# Variants of a minibinder against a phage repressor-like protein

The starting design is a 93-residue minibinder that sits with two helices against a mostly helical patch of its target, a bacteriophage CI repressor N-terminal domain-containing protein from Eubacteriales.

Target sequence: MQEGGKGMPITDKIKAAMAVSGKENKDLAQYLNITKQALSNKFNRGSYSVEDLIKIADFTGAMLNLEFEDRTKITFSLDDIRQQ

Starting design: NNMSIYEQLYRFVKKMQKRMKKKVRELEKEKGVKVKEEMRRKYLGKLGKRLVEIFMKNGGVSPEMEPEVKRLIEETAREAVRVAIETGDVEPQ

On the binder's first helix, Y6 rests against target D12 and K13, E7 lies near target D12, and Y10 covers target K15, A16 and A19. Binder V13, K14 and Q17 gather around target A19. From the second helix, R41 pairs with target D27 and V52 meets target V20.

Every structure and binding effect described here is computed rather than measured. Each candidate is made from, and compared with, the parent: the best design so far.

## 1. Y10L and V52R

How would Y10L with V52R change predicted engagement with the target?

Result: It weakens predicted engagement. No reliable pose emerges. Losing the ring over target K15, A16 and A19 could be responsible, as could placing a charge against nonpolar target V20.

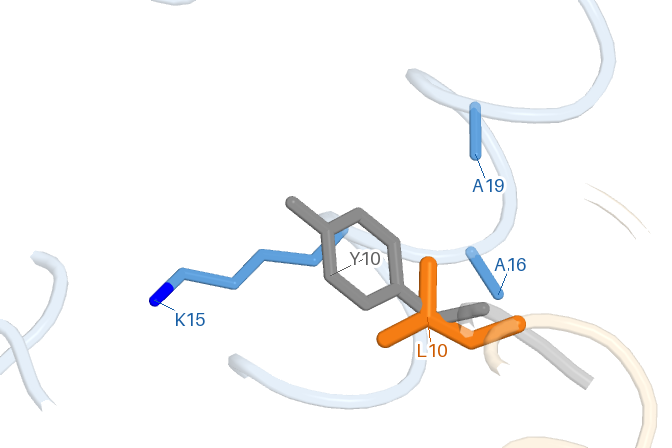
Y10L beside target K15, A16 and A19, with the old side chain gray, the new one orange and target residues blue. Each close-up shows one of several predicted models, with close polar atoms joined by dashes; some don't hold up in repeat predictions, and the text doesn't count them.

## 2. L9F and R41K

Would L9F with R41K be expected to raise or lower binding?

Result: Neither; predicted binding stays about level, and the parent remains. Binder F9 reaches target A16 and V20, whereas L9 only grazes A16, and K41 preserves the salt bridge to target D27. Binder K49 gains contact with target V20 while V13 loses it, so the changes may cancel.

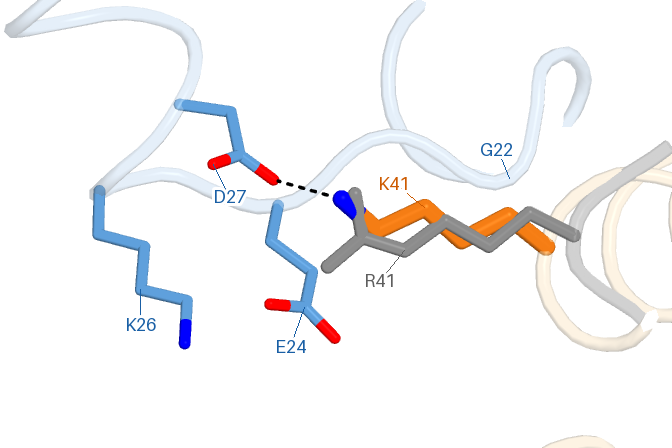
R41K near target G22, E24, K26 and D27.

## 3. M39E and M56L

If built, would the M39E, M56L candidate be expected to outbind the parent?

Result: Probably not; it is predicted to fall short. Neither methionine steadily touches the target, and the candidate's placement is uncertain, so contacts do not explain the loss.

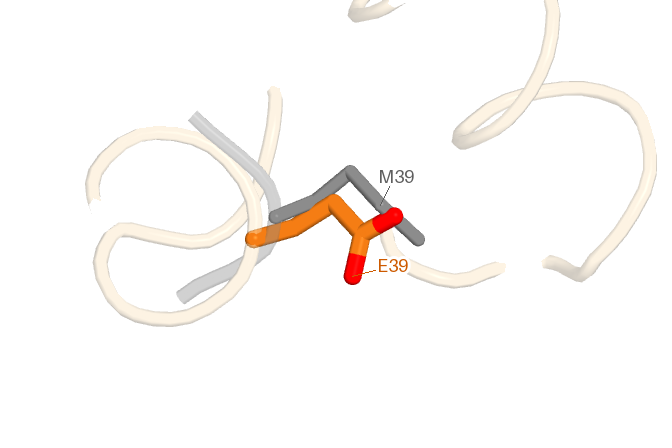
M39E, with no target residue close enough to show.

## 4. Y10H and K49E

True or false: Y10H with K49E would boost predicted affinity.

Result: False; predicted affinity drops. With no dependable pose, the cause is unclear. Histidine may be too polar for target A16 and A19, while K49E reverses a charge at the edge of target V20 and S21.

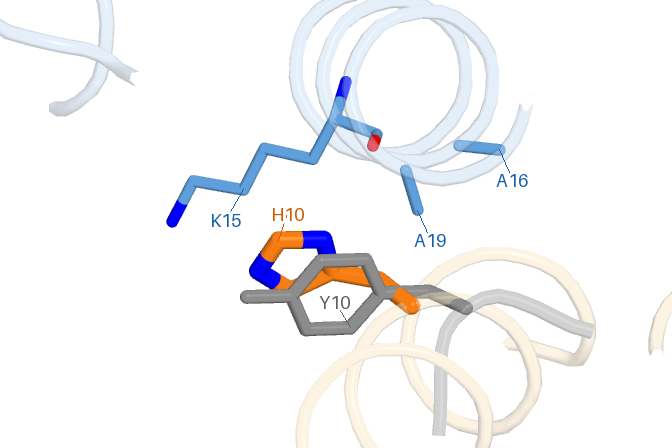
Y10H beside target K15, A16 and A19.

## 5. S4N and Y6D

With S4N and Y6D, is the binder predicted to become less sticky?

Result: Yes, less sticky in the model, with no settled pose. The parent's S4 hydrogen-bonds to target D12, and its Y6 lies against D12 and K13. Aspartate may repel D12, and asparagine may disturb the hydrogen bond.

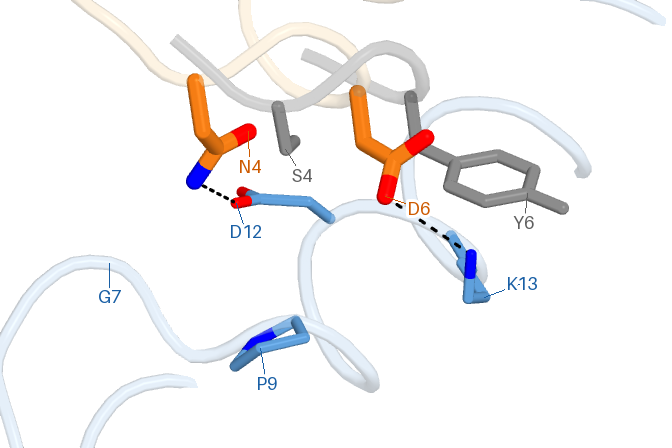
Y6D and S4N near target G7, P9, D12 and K13.

## 6. Y6D and R41Y

How would Y6D with R41Y alter modelled engagement?

Result: Modelled engagement weakens. The replacements remove both the ring against target D12 and K13 and the charge that pairs with target D27. Either might matter, but the candidate cannot be placed reliably.

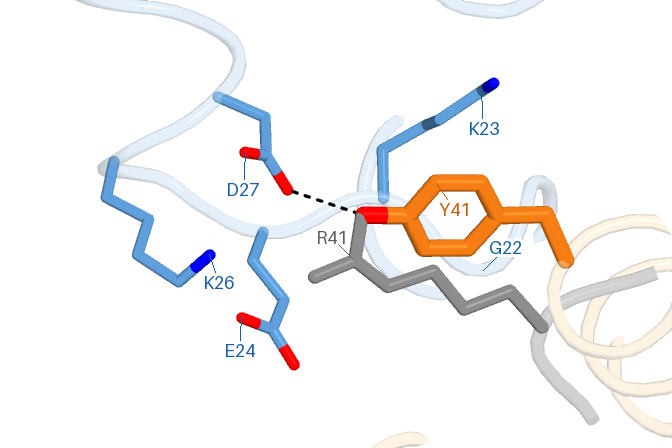
R41Y near target E24, K26 and D27.

## 7. Y10D and V13A

Should Y10D with V13A be expected to raise or lower binding?

Result: Lower it, the prediction suggests, though the pose is unresolved. Aspartate brings charge to target A16 and A19, and alanine offers less surface than valine to target A19 and V20. Both plausibly erode nonpolar packing.

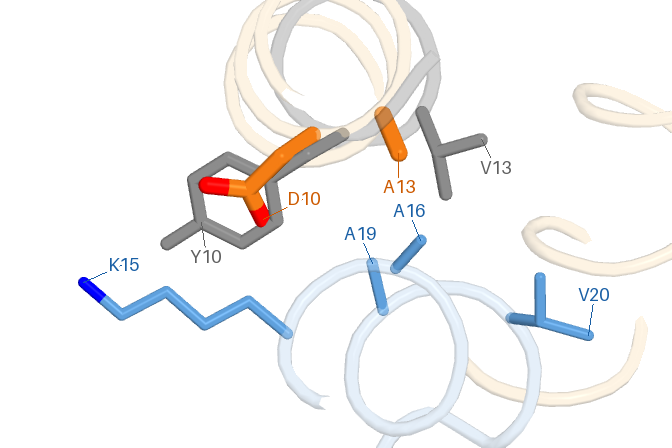
Y10D and V13A beside target K15, A16, A19 and V20.

## 8. Q17R and R41Q

Would a candidate built with Q17R and R41Q beat the parent's predicted binding?

Result: Probably not; it is computed to fall short and lacks a clear pose. The parent's Q17 hydrogen-bonds to the backbone of target A19, which longer arginine may fail to do. R41Q also gives up the salt bridge to target D27.

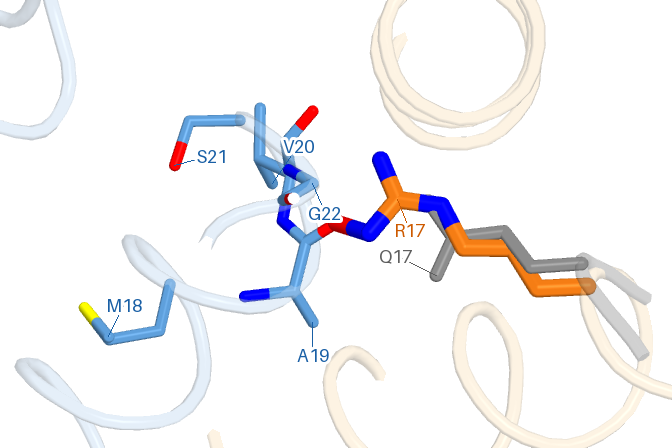
Q17R beside target M18 through G22.

## 9. Y6Q and R41Y

True or false: Y6Q with R41Y would increase computed affinity.

Result: False; computed affinity falls. No trustworthy pose shows why. Glutamine lacks tyrosine's broad face for target D12 and K13, and a ring at binder position 41 may fit poorly near target D27.

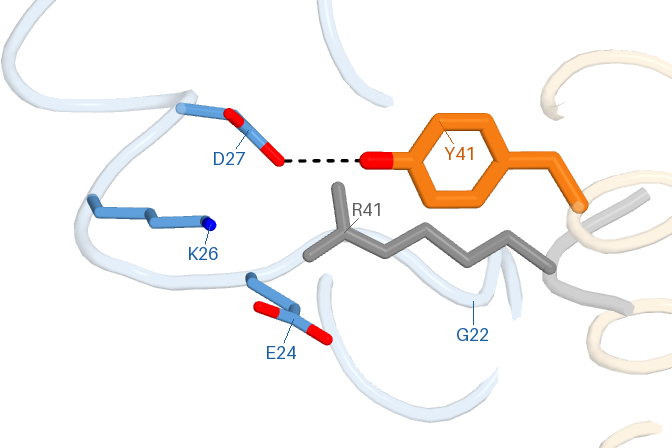
R41Y near target G22, E24, K26 and D27.

## 10. Y10D and Q17I

Do Y10D and Q17I make the modelled binder less sticky?

Result: Yes, it is predicted to be less sticky, and its position is uncertain. Isoleucine's side chain cannot hydrogen-bond to the backbone of target A19, and aspartate probably suits the target's alanines poorly.

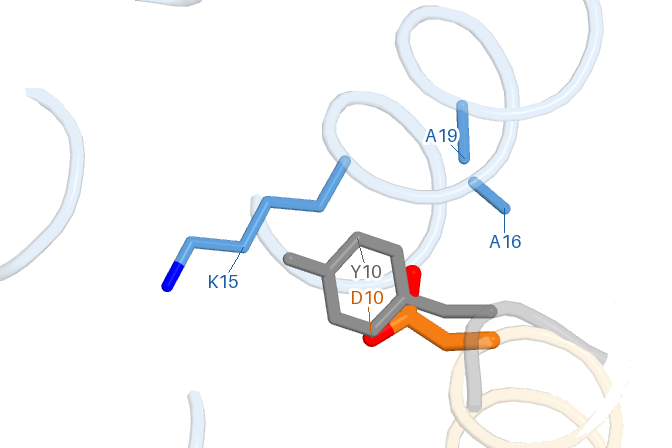
Y10D, laid onto the earlier design's pose, beside target K15, A16 and A19.

## 11. R41T and G48F

What would R41T with G48F do to predicted engagement?

Result: Predicted engagement weakens, and no convincing complex forms. Threonine may be too short to reach target D27. Binder G48 only brushes target V20, but there may be no room for a ring in its place.

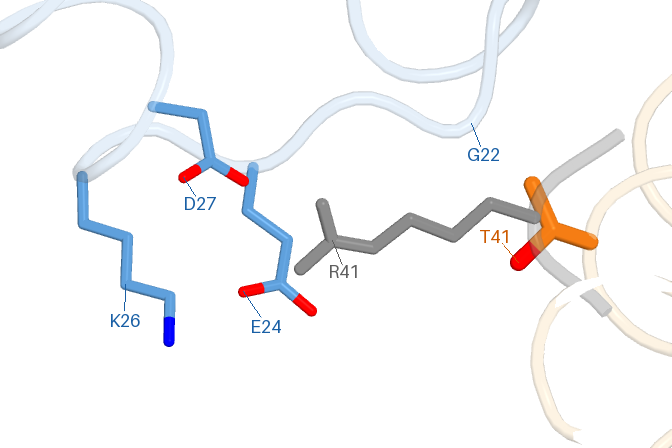
R41T near target G22, E24, K26 and D27.

## 12. E7A and R41Q

Would E7A with R41Q be expected to raise or lower binding?

Result: Raise it, by a large predicted margin, and this candidate becomes the parent. E7A removes a negative charge beside target D12. Binder Q41 hydrogen-bonds to target D27 in place of the salt bridge, without arginine's positive charge near target K26. Relief of repulsion is a plausible cause. R41Q also appears in losing candidate 8, so its partner seems to matter, but neither replacement is tested alone.

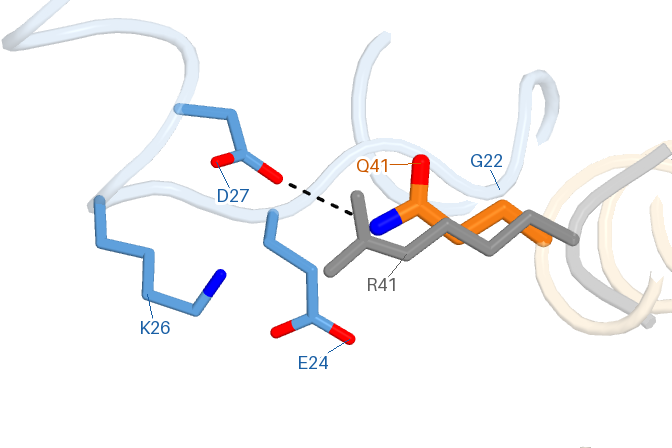
R41Q near target G22, E24, K26 and D27.

## 13. N2H and Q17Y

If built, would the N2H, Q17Y candidate be expected to outbind the parent?

Result: Probably not; it is predicted to fall far short, with no reliable placement. Binder N2 has no steady target contact, so suspicion falls on bulky Y17 disrupting the hydrogen bond to target A19's backbone.

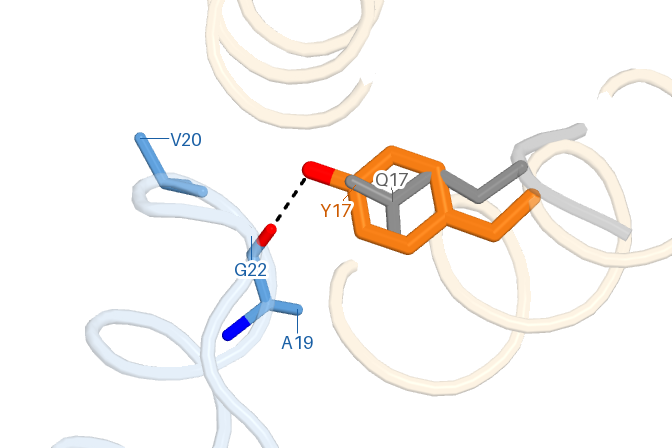
Q17Y beside target A19, V20 and G22.

## 14. Y6E and A7N

True or false: Y6E with A7N would boost predicted affinity.

Result: False; predicted affinity declines. Binder E6 still lies against target D12 and K13 and adds a salt bridge to K13, while N7 only skims target G5 and D12. The new charge pair may not repay the loss of the ring.

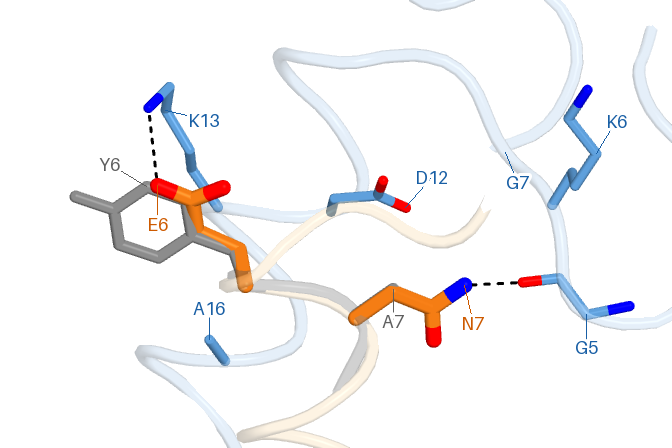
Y6E and A7N near target G5, D12 and K13.

## 15. E37Y and L44M

With E37Y and L44M, is the binder predicted to become less sticky?

Result: No, it is predicted to be stickier, and both replacements carry forward. Binder E37 pairs with target K26 but sits near like-charged D27. Y37 lies against both and hydrogen-bonds to D27, so a neutral ring may suit these mixed charges better. Binder M44, like leucine, only grazes target G22. Elsewhere, binder K14 gains a salt bridge to target E24, and Q41 gains hydrogen bonds to E24 and the G22 backbone.

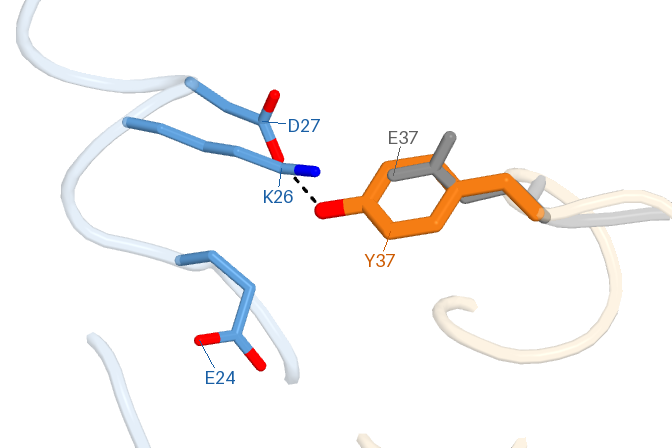
E37Y near target E24, K26 and D27.

## 16. Y10F and V52A

How would Y10F with V52A change modelled engagement?

Result: It strengthens modelled engagement, giving a new parent. Binder F10 keeps the packing against target K15, A16 and A19, suggesting the hydroxyl is dispensable, and A52 still meets target V20. Binder L9 now reaches V20 too, and K49 trades packing on it for a backbone-to-backbone hydrogen bond. The smaller side chains may let the helices settle closer.

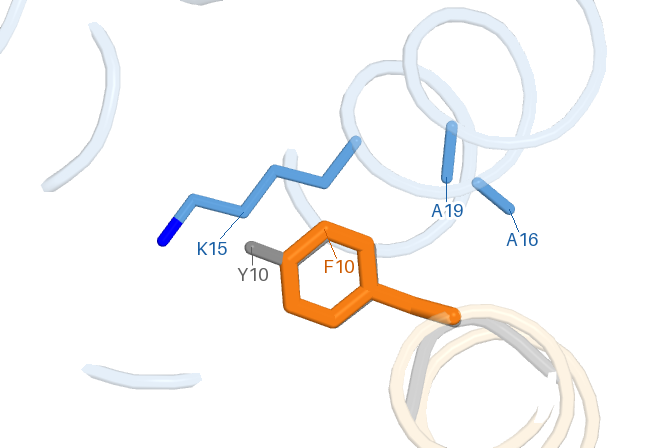
Y10F beside target K15, A16 and A19.

## 17. S4R and K49L

Would S4R with K49L be expected to raise or lower binding?

Result: Lower it, according to the prediction. Binder R4 swaps serine's hydrogen bond to target D12 for a salt bridge and touches target G7. Binder L49 rests against target V20, but the backbone hydrogen bond is gone. The new contacts may not make up for those they displace.

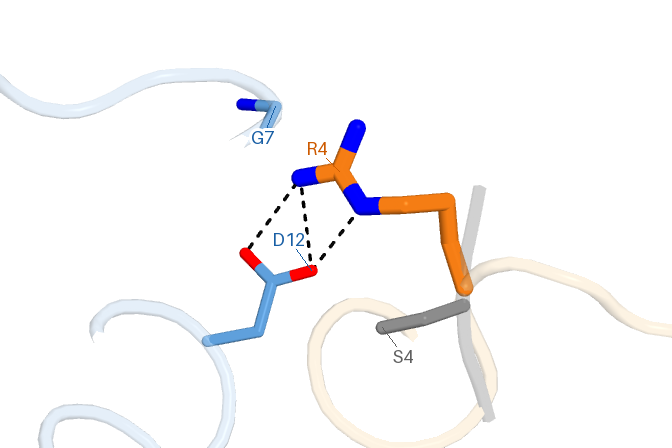
S4R near target G7 and D12.

## The best design

Candidate 16 is the overall best, predicted to bind far better than the start and with a confidently modelled interface. It carries E7A, Y10F, E37Y, R41Q, L44M and V52A.

Final sequence: NNMSIYAQLFRFVKKMQKRMKKKVRELEKEKGVKVKYEMRQKYMGKLGKRLAEIFMKNGGVSPEMEPEVKRLIEETAREAVRVAIETGDVEPQ

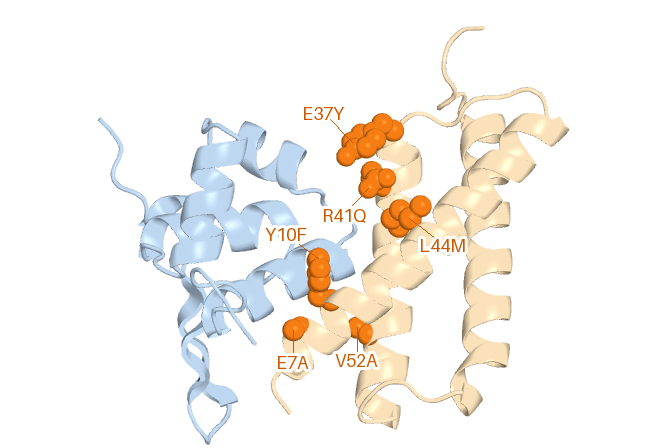
The final complex, with the target pale blue, the binder pale orange and side chains that differ from the start as orange spheres.

## What this target wants

The predictions favor nonpolar cover for target A16, A19 and V20: a phenyl ring at binder position 10, supported by L9, V13 and a small residue at 52. They also favor tyrosines where opposite target charges adjoin, with binder Y6 on D12 and K13, and binder Y37 on K26 and D27.

Polar contacts frame this core. Binder S4 bonds to target D12, binder K14 and Q41 to target E24, and binder Q17, K49 and Q41 to the target backbone at A19, V20 and G22, respectively.

Because the replacements come in pairs, lessons about single positions are inferences. The predictions argue against an acidic side chain near target D12, losing the large rings at binder positions 6 and 10, replacing Q17, or adding bulk at 48 or 52. They also caution against giving up a fitted ring or hydrogen bond merely to gain a salt bridge.